# Designing a nanobody against a Blastococcus DUF3459 protein

The target is a DUF3459 domain-containing protein from an unclassified Blastococcus, or possibly one domain of it: MLAVHRSLLALRRAHPDLVDSDLTAVEVDWDDADRWLVVHRGALRVVVNLAAEPREIDLDRPADEVLFATAELPGVDGSTVTMPPESAAVLSTR

The starting nanobody, numbered sequentially along its chain, is: QVQLQESGGGLVQAGGSLRLSCAASGTTFGIFLMGWYRQAPGKERELVAGILSGGNTMYADSVKSRFTISRDNAKNTVYLQMNSLKPEDTAVYYCAAYLLDYILSLYWGQGTQVTVSS

All structures and outcomes here are computed predictions, untested by experiment.

Round 1. Ile103Ala shortens a hydrophobic side chain in the nanobody's CDR3. The starting design has no reliable placement on the target, so Ile103 has no known partners. The change is predicted to be harmless but no help. The placement remains uncertain, and the starting design stays.

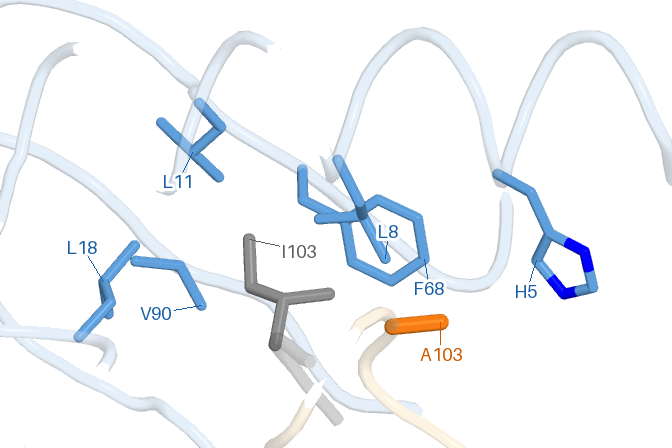
Ile103Ala near target Leu8, Leu11 and Phe68, with the old side chain gray, the new one orange and target residues blue. Throughout, dashed lines are the polar contacts of just the one model drawn; the description keeps to bonds found in a majority of the models.

Round 2. Phe32Trp enlarges a ring in CDR1, while Tyr98Phe removes a hydroxyl in CDR3. Neither original residue has dependable contacts. The pair is predicted to bind worse and is dropped. With no trustworthy complex, the cause is unclear.

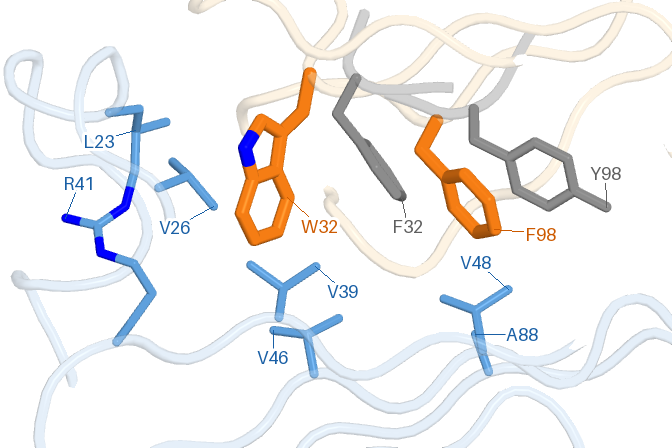
Phe32Trp and Tyr98Phe with target Val39, Val46 and Val48.

Round 3. Met58Gly removes a CDR2 side chain whose partners are likewise uncertain. Predicted affinity is lower, so methionine stays. The variant also lacks a clear binding mode, and no contacts explain the loss.

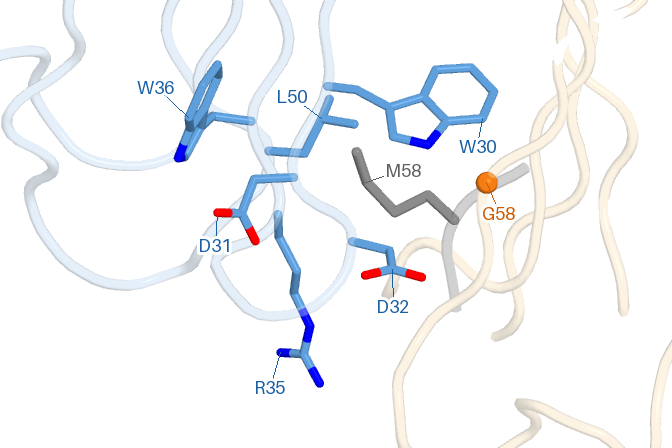
Met58Gly with target Trp30, Asp32, Arg35 and Leu50.

Round 4. Asn56Tyr in CDR2 and Ile103Phe in CDR3 put aromatic rings at two positions without established contacts. The combination is computed to be unfavorable. Its placement is still unresolved, neither ring can be singled out, and both are discarded.

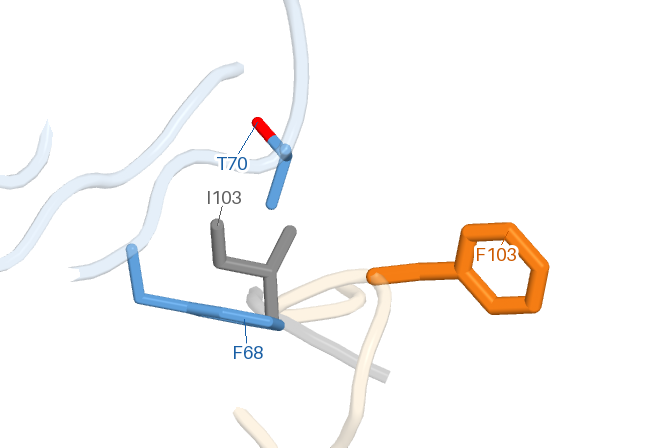
Ile103Phe near target Phe68 and Thr70, with the old binder overlaid on the new pose.

Round 5. Asn56Gly and Ile103Leu revisit the same two positions in the starting design. This is a predicted gain, and the variant becomes the best design so far. The nanobody now docks convincingly. Gly56 only grazes target Trp30, while Leu103 nestles among the target's helical Leu8, Leu11 and Leu18 and its strand residues Phe68 and Val90. Leucine plausibly suits this greasy pocket, although the credit cannot be divided between the two changes.

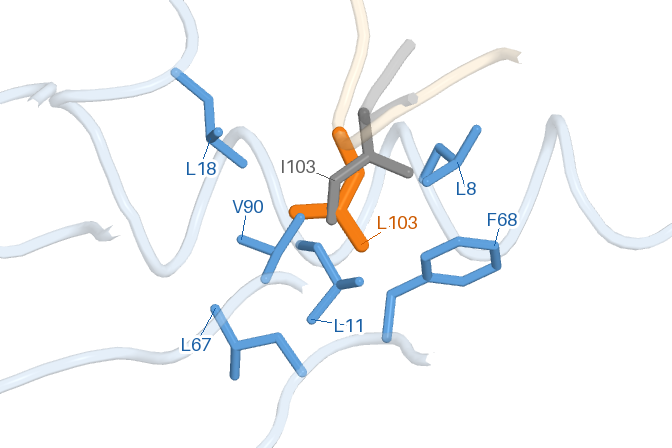
Ile103Leu among target Leu8, Leu11, Leu18, Leu67, Phe68 and Val90.

Round 6. Tyr102Gly removes a CDR3 ring that rests against Arg12 on a target helix. The design is predicted to bind better, and Gly102 is carried forward. Its backbone forms a hydrogen bond with Arg41 on a target strand. Glycine's small size and flexibility may let the loop settle where this bond can form, outweighing the lost ring contact.

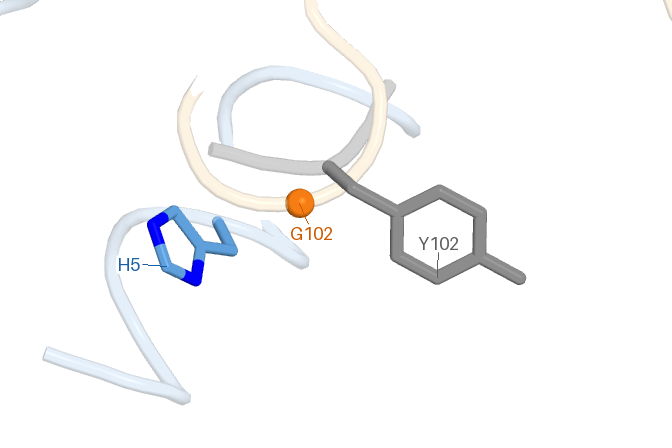
Tyr102Gly near target His5, with the old binder overlaid on the new pose.

Round 7. Phe32Thr and Tyr98Phe alter two aromatic residues lying on the target's strands: Phe32 covers Leu37, Val39 and Val48, and Tyr98 also meets Val48. The pair is predicted to be very harmful and is rejected. A dependable placement is lost. Small, polar threonine would probably cover this hydrophobic patch poorly, but the missing tyrosine hydroxyl could also matter.

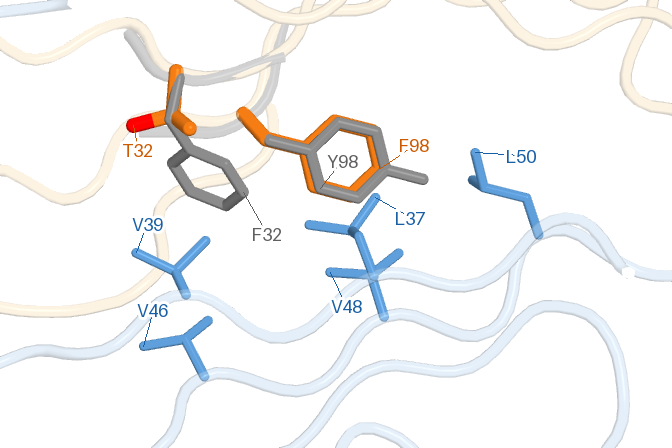
Phe32Thr and Tyr98Phe near target Leu37, Val39 and Val48, with the variant overlaid on the earlier pose.

Round 8. Leu33Pro replaces a CDR1 residue that contacts target Leu37 and Leu50. Predicted affinity is much lower, and Leu33 stays. The variant has no clear docking position. Proline has less reach and restricts the backbone, so it may both give up these contacts and distort the segment holding the nanobody's Phe32.

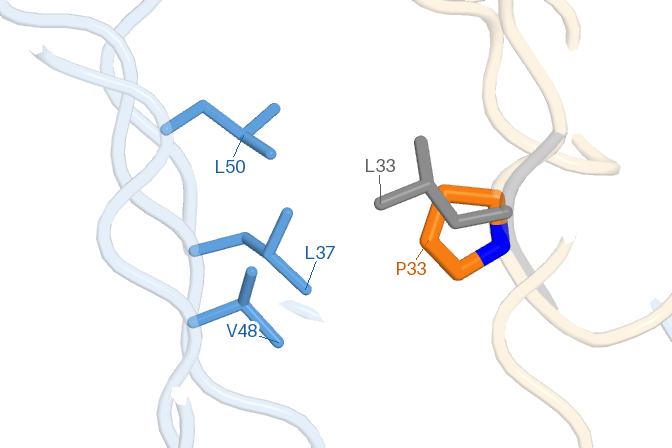
Leu33Pro near target Leu37, Val48 and Leu50, with the variant overlaid on the earlier pose.

Round 9. Leu103Val shortens the side chain that, in the best design so far, touches target Leu67, Phe68 and Val90. The result is a predicted loss, so leucine is retained. Valine keeps only the Val90 contact, and the hydrogen bond from the nanobody's Gly102 to target Arg41 disappears. Hydrophobicity alone seems insufficient here: leucine's length and shape may both fill the pocket and position the neighboring backbone.

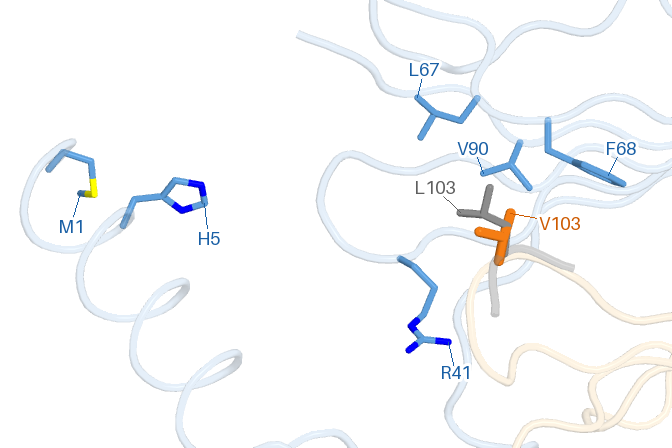
Leu103Val with target Arg41, Leu67, Phe68 and Val90.

Round 10. Ile31Glu puts a negative charge in CDR1, where isoleucine only brushes target Leu23. The change is computed to be favorable and joins the best design so far. Glu31 makes no lasting target contact, but the nanobody's Leu100 gains one with Val26 in a target loop. The benefit may be indirect, with glutamate comfortable in solvent while the loops adjust; its own contacts do not explain it.

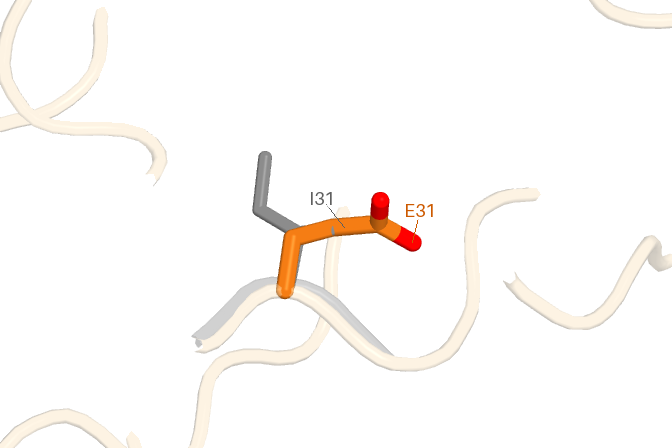
Ile31Glu, with the old binder overlaid on the new pose and no target residue close enough to draw.

Round 11. Phe29Asp brings another negative charge into CDR1, replacing a ring that leans on target Leu23. Predicted affinity is about the same, and the change is not adopted. Aspartate makes only glancing contact with Leu23, which suggests that the ring contributes little there.

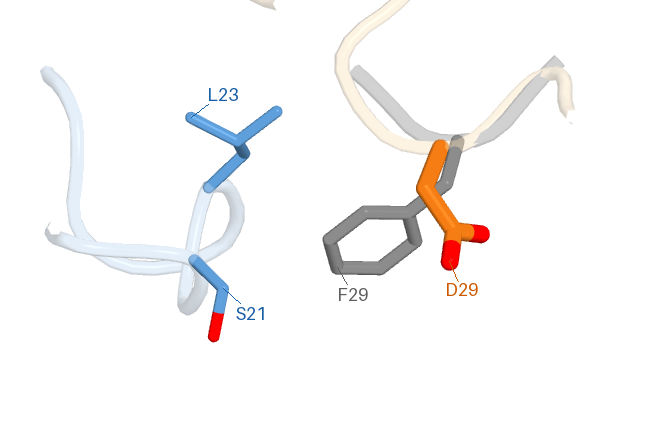
Phe29Asp beside target Ser21 and Leu23.

Round 12. Gly30Asn and Gly102Ser add side chains to two glycines. Gly30 in CDR1 skims target Leu23, and Gly102 supplies the backbone hydrogen bond to target Arg41. Together they are predicted to bind far worse, so both glycines remain. The complex is no longer well defined. Either position may need a backbone shape or close approach that glycine allows most easily.

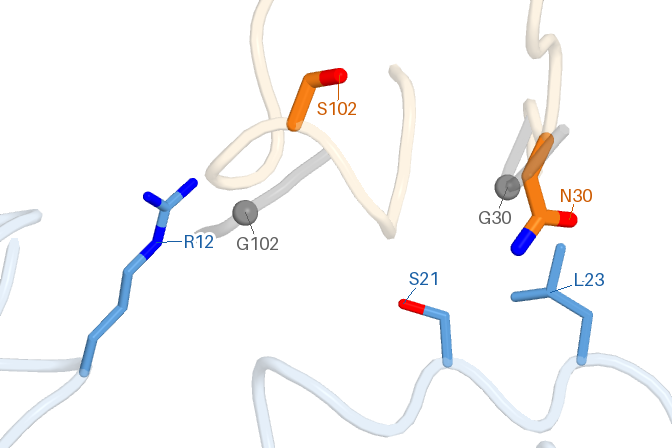
Gly30Asn and Gly102Ser near target Arg12, Ser21 and Leu23, with the variant overlaid on the earlier pose.

Round 13. Gly56Thr and Leu104Phe add bulk in CDR2 and CDR3. Gly56 lightly touches target Trp30, while Leu104 sits against target Val46 and Phe68. A large predicted loss follows, and neither change is kept. No reliable binding mode survives. The ring might crowd the space leucine fills, or threonine might strain CDR2; this round cannot separate the two.

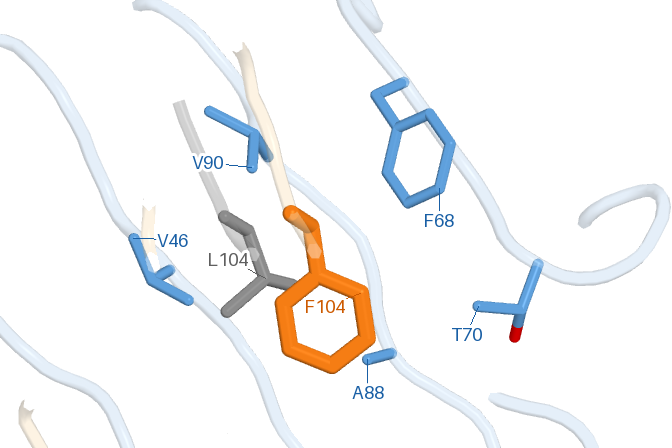
Leu104Phe with target Val46, Phe68, Ala88 and Val90.

Round 14. Gly102Tyr restores the original tyrosine at the residue bonded to target Arg41. Alongside it, Leu103Ser replaces the side chain lodged among target Leu8, Leu11, Leu18, Leu67, Phe68 and Val90. The pair is computed to be strongly unfavorable and is set aside. Its placement becomes uncertain. Tyr102 was compatible with docking in round 5, so a small polar serine in the oily pocket is the likelier cause of that, though both changes may contribute.

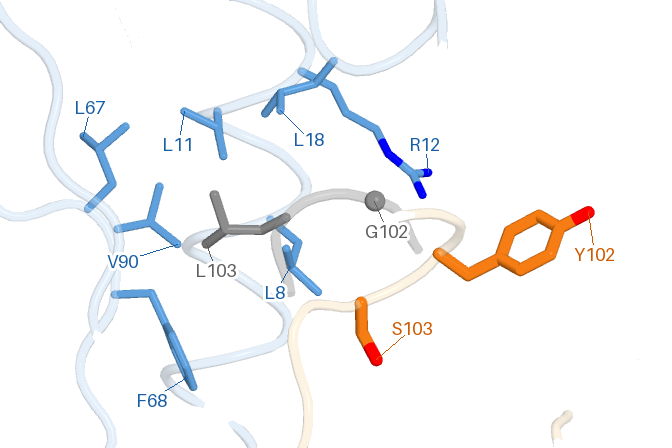
Gly102Tyr and Leu103Ser near target Leu8, Arg12, Phe68 and Val90, with the variant overlaid on the earlier pose.

Round 15. Phe32Leu swaps the ring over target Leu37, Val39 and Val48 for a smaller, branched hydrophobic group. This is predicted to be very harmful, and Phe32 stays. Leucine keeps Leu37 and Val39 but trades Val48 for Val28. The nanobody's Tyr98 picks up target Leu50, while its Leu33 loses that residue and its Leu52 loses target Val28 and Leu37. Phenylalanine's size and shape appear to keep the surrounding side chains seated.

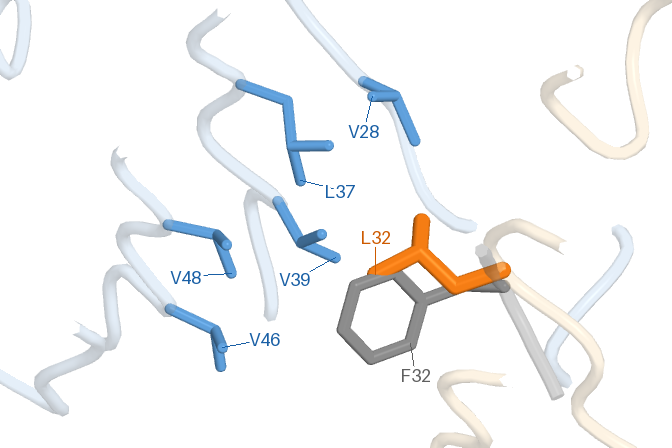
Phe32Leu with target Val28, Leu37, Val39 and Val48.

Round 16. Leu52Thr changes a CDR2 residue that spans Val28, Trp30 and Leu37 on the target's strands. The variant is predicted to bind much worse and is dropped. Threonine reaches only Trp30, and the nanobody's Leu100 loses its contact with target Leu23. A shorter, more polar side chain probably leaves this nonpolar surface poorly covered.

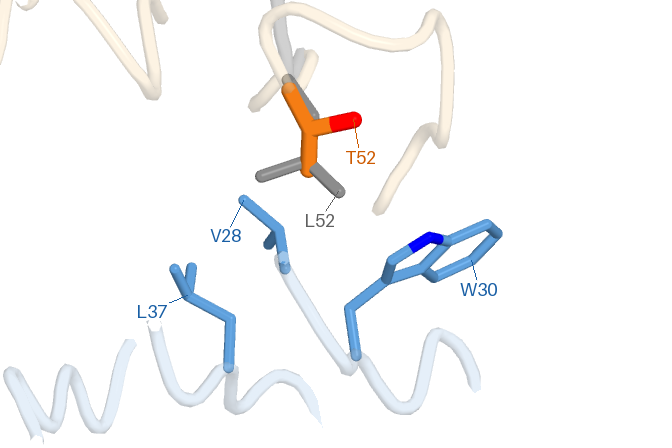
Leu52Thr with target Val28, Trp30 and Leu37.

Round 17. Thr57Val alters a CDR2 residue in faint contact with target Asp32, and Tyr98Arg replaces the ring on target Val48. Predicted affinity falls sharply, so both original residues stay. The nanobody shifts, with Val57 forming a backbone hydrogen bond to target Trp30 and Arg98 lying against target Ala88. Its Glu31 gains target Leu23 and its Leu104 gains Ala88 and Ala89, but Phe29 leaves Leu23 and Phe32 leaves Leu37 and Val39. The new contacts apparently cannot make up for unseating Phe32. A charge on the hydrophobic sheet may drive the shift, though neither change is tested alone.

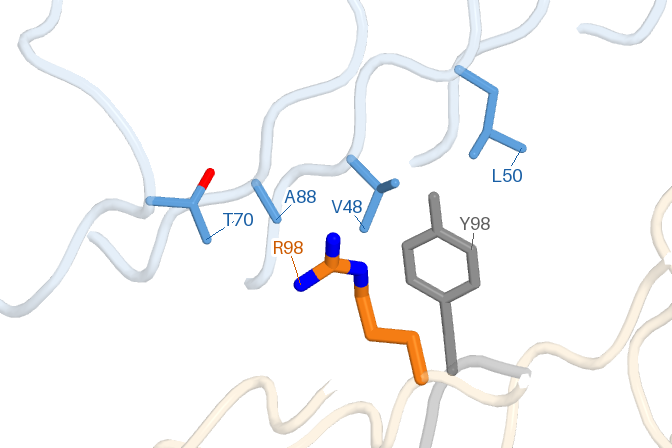
Tyr98Arg with target Val48, Leu50, Thr70 and Ala88.

Round 18. Leu52Glu puts a charge where leucine meets target Val28, Trp30 and Leu37. Tyr59Gln, also in CDR2, replaces a ring that just reaches target Arg35. The outcome is a large predicted loss, and both changes are rejected. The variant cannot be placed with confidence. Burying glutamate against nonpolar residues would be costly, consistent with round 16, but a role for Gln59 cannot be excluded.

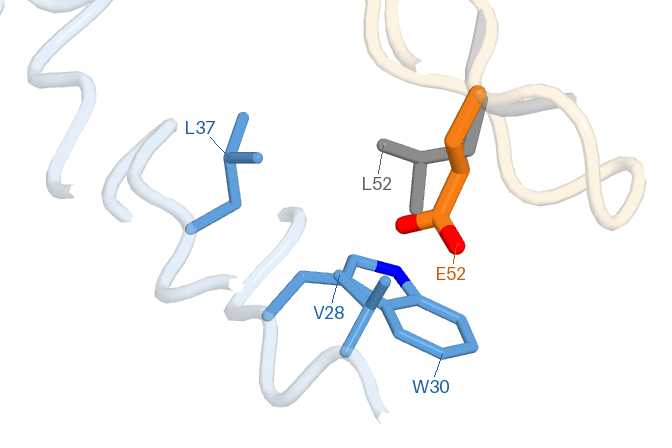
Leu52Glu near target Val28, Trp30 and Leu37, with the variant overlaid on the earlier pose.

The best design overall comes from round 10 and carries Ile31Glu, Asn56Gly, Tyr102Gly and Ile103Leu. It has a confidently modelled interface and is predicted to bind far better than the start: QVQLQESGGGLVQAGGSLRLSCAASGTTFGEFLMGWYRQAPGKERELVAGILSGGGTMYADSVKSRFTISRDNAKNTVYLQMNSLKPEDTAVYYCAAYLLDGLLSLYWGQGTQVTVSS

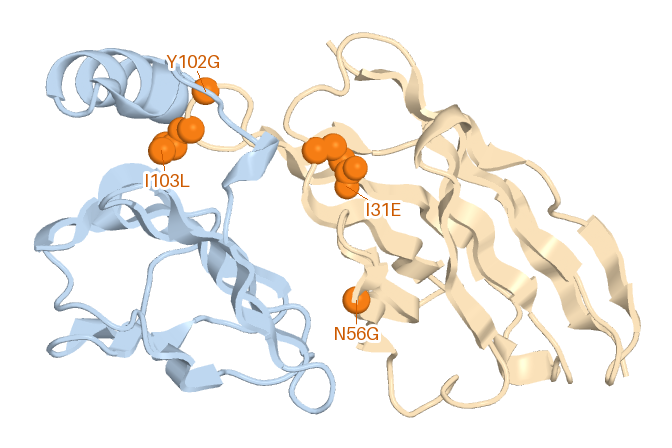
The final complex, with the target pale blue, the nanobody pale orange and the side chains that differ from the start as orange spheres.

The predictions favor a binder that covers this target's hydrophobic sheet and the adjoining pocket with closely fitting nonpolar side chains. On the nanobody, that means Leu103 in the pocket between the target's helices and Leu67, Phe68 and Val90. It also means Phe32 over target Leu37, Val39 and Val48, Leu52 across Val28, Trp30 and Leu37, and Leu33 against Leu50. Glycine is preferred at 102, where the backbone bonds to target Arg41.

Other nanobody residues extend the interface, though their individual roles are less well tested. Tyr98 meets target Val48, Leu100 reaches Leu23, Val26, Arg41 and Val46, and Leu104 touches Val46 and Phe68. Met58 lies against target Trp30, Asp32, Arg35 and Leu50. From the framework, Leu47 contacts target Leu50 and Asp61 forms a salt bridge with Arg35.

Negative charge is predicted to help at nanobody position 31 and to be tolerated at 29. The predictions argue against smaller or polar side chains at 32, 52 and 103, and against proline at 33. Paired changes suggest, less firmly, avoiding charge at 52 and 98 and added bulk at 30, 56 and 104.